Biochemist: This site on UmuD, a DNA polymerase V subunit from Pasteurellaceae, mixes exposed hydrophobic side chains with charged residues and polar loops. How does a 67-residue minibinder cover the greasy parts while satisfying the polar groups beside them?

The target is MQPQTKTAASVEQKYSYLPLPLYDDKPQLPYFNKQSDIHYKMDLNRYCIRKPQQTFFLRVTNENLLAWGIEVGDILIIEQREQINEGDLVVIEQDDGLQLYEYFAMKDRQYVFFSLDSNHSNLTIKQLTQLNIQGVVASTIHQLKNRKAA

The starting binder is SKERYFAIRVAAHYYAYAFLVEEAESGSGMFSEEEVRAYVRRLAARMRALGHDVTPDEVEAALRALQ

Computed backbone of the complex, before any changes:
């Protein structure tokens, strides 16, 4: 299910649960260093969501995203932002819902977006305002155990 | 296997690659062989970030094999 309308959070969100420890791949690091103890705590929401008022989520249904290390069933974290960079996965609202494109390049004063499947046309446009750009994929969530989406 | 994931990941880029090749071969004027090579380099970098030890030439060979 893809959202048709999104609402950004308007207030600072509290933790969903107490922060949990984060370890690197060196389990021998001294726990007696109080500064490194501070670096061990992880809050997934704060790690993954930089601007909560400008963030929403999409479930992946397109197998071509495997080329990005993203699998069908993963959750995309989408950030609304004004700047797009070459190679970004961009979410564009179209008549049949939200679609994913790769922003390839700007050339000859035109922006070129590649469709991720053969059933949708590539896009070439002179101004980004011609497209209903909803945001850019910032990160993904991949669960190793198959679970239903919320 | 690593080889299977590489093949799947390369195939996912085929439509974009084929479009650029057709543009360069048709002489349409928007994209040329330079853009094809630039895209293939981007794909190779993406494949290397995912753990595949490949060069741009190897990625392009895999793409051409899908035709």
């Amino acid at each position: 299910m893809q959202p048709q309308t999104k609402t950004a959070a308007s207030v600072e969100q509290k933790y969903s649960y107490l922060p949990l420890p984060l370890y690197d791949d060196k389990p021998q690091l001294p726990y007696f260093n109080k500064q490194s103890d501070i670096h061990y705590k992880m809050d997934l929401n704060r790690y993954c969501i930089r601007k909560p008022q400008q963030t929403f989520f999409l479930r992946v249904t397109n197998e071509n995203l495997l080329a990005w290390g993203i699998e069908v069933g993963d959750i995309l974290i989408i950030e609304q932002r004004e700047q797009i960079n070459e190679g970004d996965l961009v979410v564009i609202e179209q008549d049949d819902g939200l679609q994913l494109y790769e922003y390839f390049a700007m050339k000859d004063r035109q922006y070129v977006f590649f469709s991720l499947d053969s059933n949708h046309s590539n896009l070439t446009i002179k101004q980004l305002t011609q497209l209903n750009i909803q945001g850019v994929v910032a990160s993904t969530i991949h669960q190793l155990k198959n679970r239903k989406a919320a | 296997s690593k080889e299977r994931y590489f093949a799947i990941r390369v195939a996912a880029h085929y439509y974009a690659y084929a479009f650029l090749v057709e543009e360069a071969e048709s002489g349409s004027g928007m994209f040329s062989e330079e853009e094809v090579r630039a895209y293939v380099r981007r794909l190779a970098a993406r494949m290397r970030a995912l753990g595949h030890d490949v060069t741009p030439d190897e990625v392009e060979a895999a793409l051409r094999a899908l035709q």

Structural biologist: We can compare mutations round by round against the parent, meaning the best design so far. Every structure and binding outcome here is a computed prediction, with nothing measured.

Biochemist: Does R9M/A16I/F19Y make the binder stick better?

Structural biologist: No, predicted binding worsens, so the parent stays. In its first helix, Arg9 touches target Leu66 and Ala67 and hydrogen-bonds to the Leu66 backbone, while Ala16 and Phe19 rest against target Phe114. The variant cannot be placed reliably, and no single mutation can take the blame.

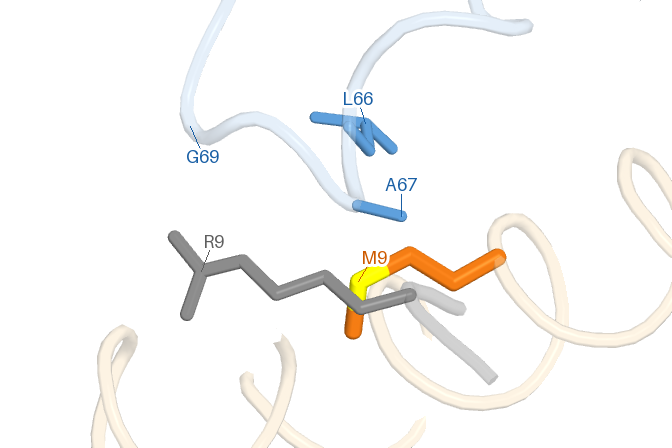
R9M is shown with the old side chain gray, the new one orange, and target Leu66, Ala67 and Gly69 blue. Only one of the repeated predictions is pictured each time, with dashes for its possible hydrogen bonds; a bond that most other predictions lack is treated as absent in the text.

Biochemist: Is it true that Y15Q leaves binding unaffected?

Structural biologist: No, binding is predicted to rise, and this becomes the parent. Tyr15, in the first helix, lies against target Ser118. Gln15 instead hydrogen-bonds to the backbone of target Asp117 and His120, and through its own backbone to Asn122. A flexible amide probably suits this polar loop better than a ring.

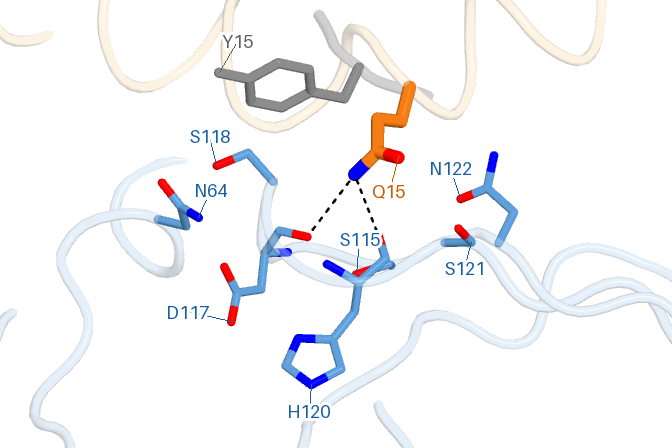
Y15Q is shown with target Asn64, Ser115, Asp117, Ser118, His120, Ser121 and Asn122.

Biochemist: Which binds more tightly, Y5R or the parent?

Structural biologist: Y5R, by prediction, and it is carried forward. Like tyrosine, arginine at this first-helix position touches target Leu66, but it adds a salt bridge to Glu71. Its hydrocarbon stem and charged tip seem to suit a leucine with an acidic neighbor.

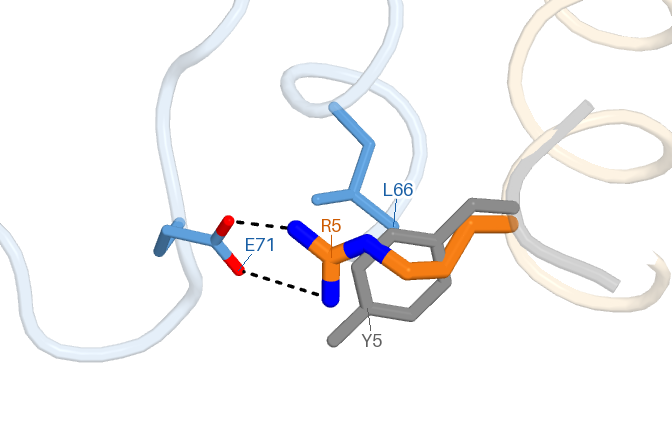
Y5R is shown with target Leu66 and Glu71.

Biochemist: Does H13K improve binding?

Structural biologist: No, modelled binding weakens, so His13 stays in the first helix, against target Ala67 and Trp68. Lysine keeps Ala67 and pairs with target Glu102, but leaves Trp68. Binder Arg46 also loses Trp68, and Leu50 loses target Gly69. The lost packing may outweigh the new salt bridge.

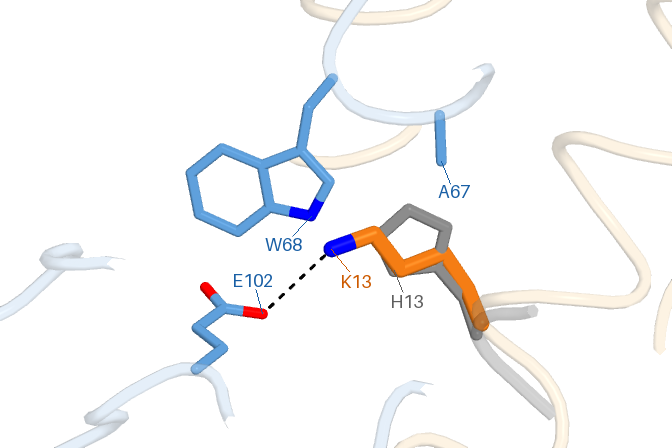
H13K is shown with target Ala67, Trp68 and Glu102.

Biochemist: Would I8T leave binding unchanged?

Structural biologist: No, binding is expected to drop, and the parent stands. From the first helix, Ile8 spans target Glu63 and Leu66. Threonine reaches only Leu66, and binder Arg4 loses its salt bridge to Glu63. The shorter side chain may leave that corner unsupported.

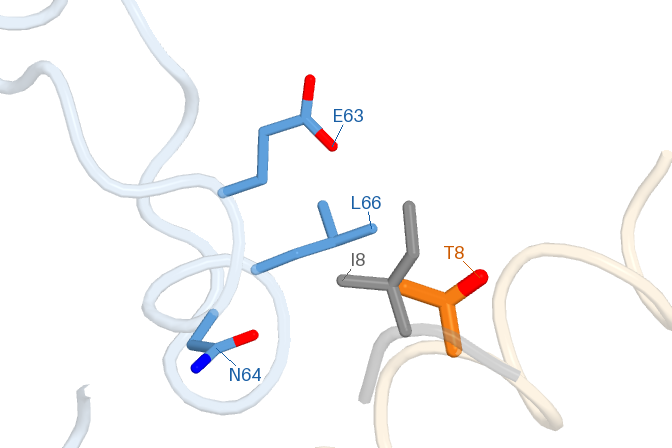
I8T is shown with target Glu63, Asn64 and Leu66.

Biochemist: Compare R46Y with the parent: which holds the target better?

Structural biologist: The parent, by a large predicted margin. Arg46, in the second helix, leans on target Trp68. Tyrosine keeps that contact, adds Ala67 and hydrogen-bonds to the backbone of Trp68 and Gly69. These added contacts do not explain the loss.

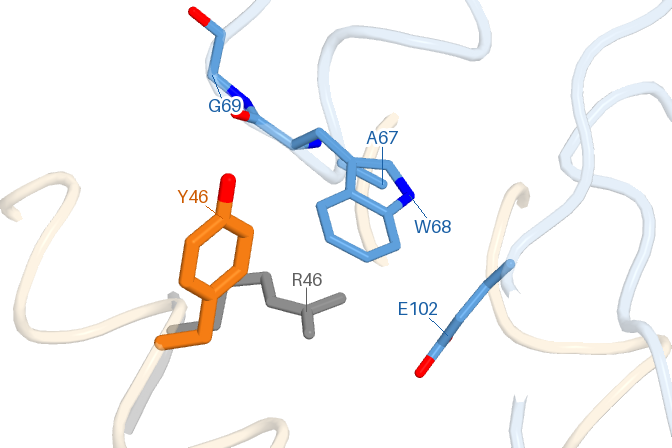
R46Y is shown with target Ala67, Trp68, Gly69 and Glu102.

Biochemist: Does R4A strengthen binding?

Structural biologist: No, computed binding is worse, so Arg4 is kept. Near the start of the first helix, it forms a salt bridge with target Glu63. Alanine makes no lasting contact, and binder Ile8 loses Glu63 too, suggesting that positions 4 and 8 support each other.

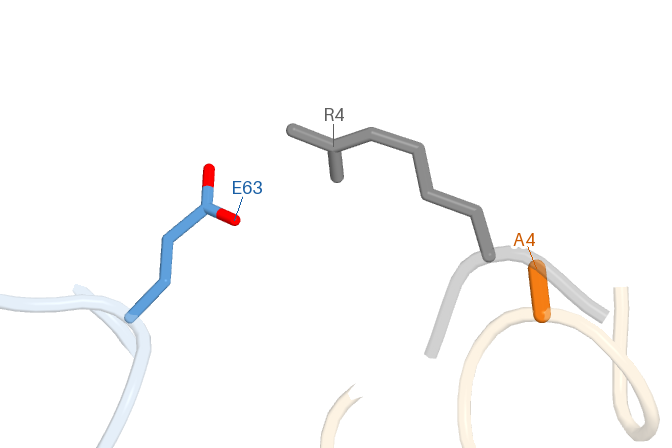
R4A is shown with target Glu63.

Biochemist: Is binding indifferent to E35Q?

Structural biologist: No, it is predicted to fall, and Glu35 stays. This second-helix glutamate forms a salt bridge with target Lys107, whereas glutamine offers a hydrogen bond. With a similar shape but no charge, it probably weakens the attraction without adding anything in return.

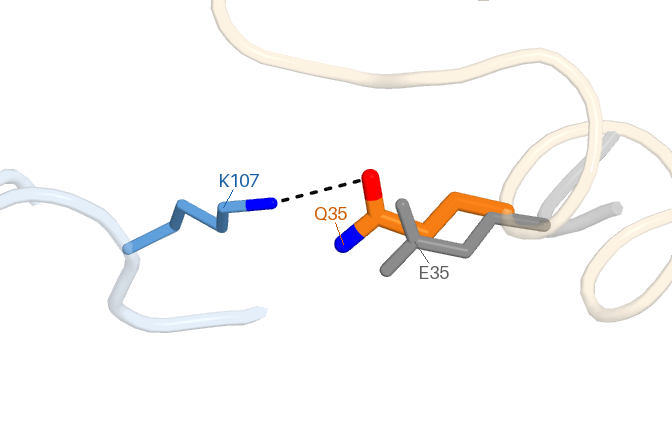
E35Q is shown with target Lys107.

Biochemist: Between R5Q and the parent, which binds more tightly?

Structural biologist: The parent is predicted to. Binder Arg5 engages target Leu66 and Glu71, while glutamine holds neither consistently. Together with Y5R, this suggests that both reach and positive charge count here.

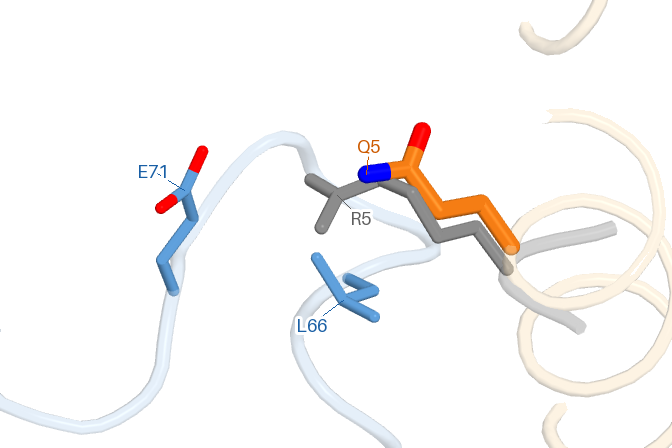
R5Q is shown with target Leu66 and Glu71.

Biochemist: Does A16G make the binder stick better?

Structural biologist: Yes, predicted binding improves greatly, giving a new parent. Ala16 sits against target Phe114, whereas Gly16 only grazes Phe114 and Asn122. Next door, binder Gln15 gains contact with target Ser115 and Ser118. Glycine usually costs helix stability, but removing the methyl may let the first helix settle closer to that loop.

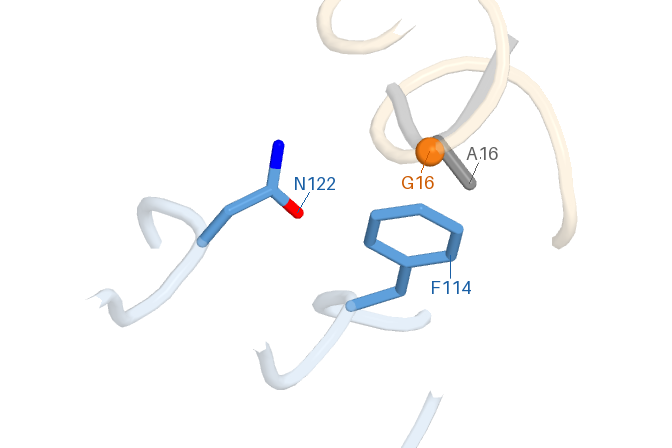
A16G is shown with target Phe114 and Asn122.

Biochemist: Is it true that L50A makes no difference?

Structural biologist: No, modelled binding drops, so Leu50 remains. From the second helix it only brushes target Leu66, Ala67 and Gly69. Alanine has no persistent contact, and binder Gln15 loses its hydrogen bond to target Asp117. Leucine may help position the helices, though such light contacts leave the reason uncertain.

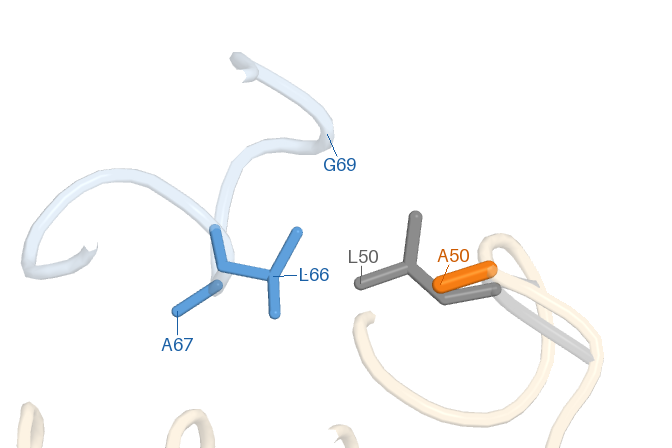
L50A is shown with target Leu66, Ala67 and Gly69.

Biochemist: Which is the tighter binder, L20F or the parent?

Structural biologist: The parent, with L20F predicted to be far worse. Either side chain reaches from the first helix to target Phe104 and Phe114. With phenylalanine, however, binder His13 loses target Trp68 and Gln15 loses its bond to target Asp117. The larger ring may wedge the surfaces apart.

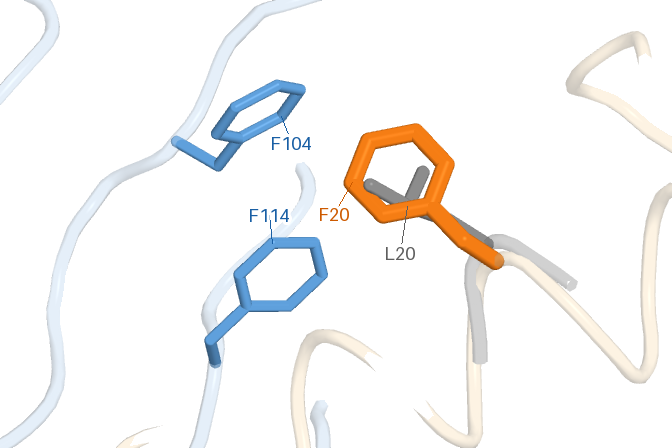
L20F is shown with target Phe104 and Phe114.

Biochemist: Does M30L improve binding?

Structural biologist: No, predicted binding stays roughly level, and Met30 is retained. In the loop between the binder's helices, both residues touch target Asp108 and use their backbone to hydrogen-bond to Lys107. Leucine gives up target Gln110, while binder Phe31 gains target Ala105. A bond made by the backbone plausibly tolerates either side chain.

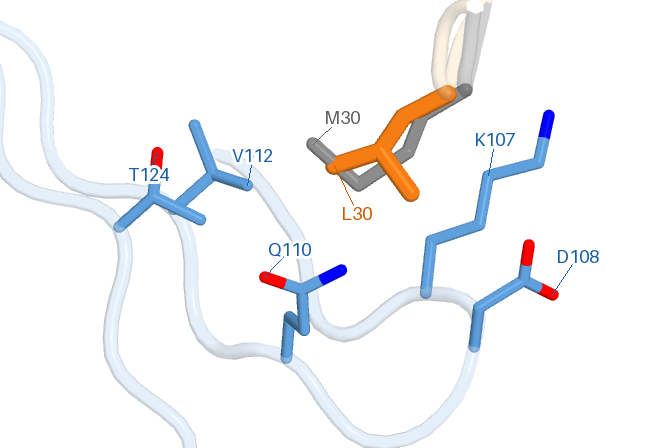
M30L is shown with target Lys107, Asp108, Gln110, Val112 and Thr124.

Biochemist: Would E35Y leave binding unaffected?

Structural biologist: Yes, essentially so in the prediction, and the parent stays. Binder Tyr35 replaces the salt bridge to target Lys107 with packing against Lys107 and Phe104. The ring's surface apparently compensates for the missing charge in a way glutamine cannot.

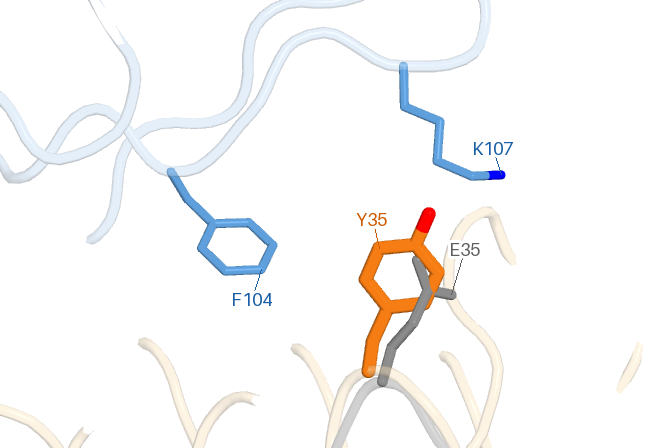
E35Y is shown with target Phe104 and Lys107.

Biochemist: Compare R9I/A11Q/R42K with the parent: which binds more tightly?

Structural biologist: The variant is predicted to, and it becomes the parent. In the first helix, Ile9 keeps arginine's contacts with target Leu66 and Ala67 without the backbone hydrogen bond, and position 11 has no stable contact before or after. In the second, Arg42 pairs with target Glu102 and touches Phe104, whereas Lys42 only skims Gly87 and Glu102. Elsewhere, binder Gln15 trades packing against target Ser115 and Ser118 for a hydrogen bond to Ser115, and target Ala67 meets binder Arg46 instead of His13. The gain cannot be assigned to any one mutation.

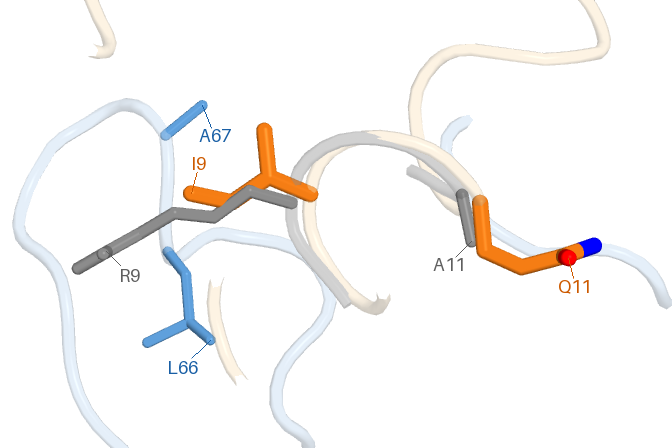
R9I and A11Q are shown with target Leu66 and Ala67.

Biochemist: Does R46L strengthen binding?

Structural biologist: No, computed binding is about the same, so Arg46 stays. In this parent it touches target Ala67 and Trp68 and pairs with Glu102. Leucine scarcely reaches the first two, and binder Glu35 loses its bridge to target Lys107. Binder Lys42 takes over the pairing with Glu102, which may offset those losses.

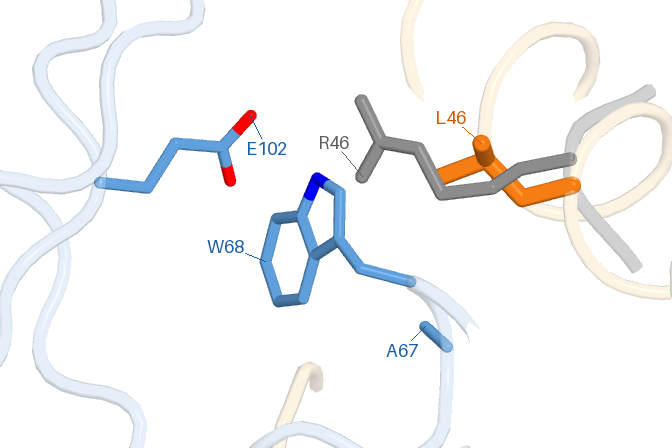
R46L is shown with target Ala67, Trp68 and Glu102.

Biochemist: Is it true that I8K leaves binding unchanged?

Structural biologist: Yes, predicted binding is essentially unaffected, and Ile8 is kept. Lysine lets go of target Leu66 but still lies against Glu63. Threonine does the reverse and fares worse in its round, so reaching Glu63 may be this position's more important job.

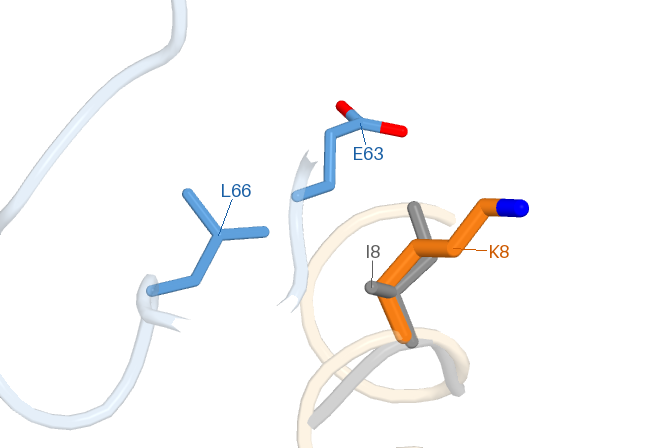
I8K is shown with target Glu63 and Leu66.

Biochemist: Which design comes out best overall?

Structural biologist: The one carrying Y5R/R9I/A11Q/Y15Q/A16G/R42K. It is predicted to bind far better than the start, with a confidently modelled interface.

Its sequence is SKERRFAIIVQAHYQGYAFLVEEAESGSGMFSEEEVRAYVRKLAARMRALGHDVTPDEVEAALRALQ

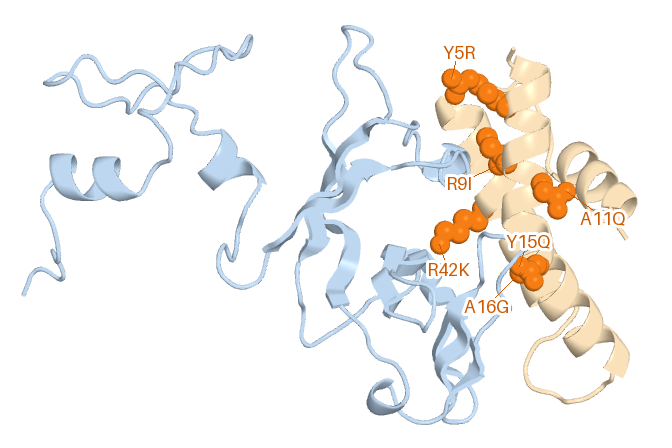
The final complex is shown with the target pale blue, the binder pale orange and the side chains that differ from the start as orange spheres.

Biochemist: So what does this target want from a binder?

Structural biologist: The predictions favor a hydrophobic center, with binder Phe19, Leu20, Phe31 and Tyr39 covering the strand surface at target Phe104, Val112 and Phe114. Alongside it, binder Ile8, Ile9, His13, Arg46 and Leu50 cover the helical patch at target Leu66, Ala67 and Trp68. They also favor arginines at binder positions 4 and 5 for target Glu63 and Glu71, and glutamine at 15 for the backbone of the target's polar loop, with tiny glycine beside it at 16.

Some binder positions appear to allow a choice: glutamate or tyrosine at 35, facing target Lys107, methionine or leucine at 30, isoleucine or lysine at 8, and arginine or leucine at 46, at least alongside Lys42. The predictions argue most strongly against phenylalanine at 20 and tyrosine at 46. They also disfavor trimming positions 4, 5, 8 or 50, and putting lysine at 13 or glutamine at 35.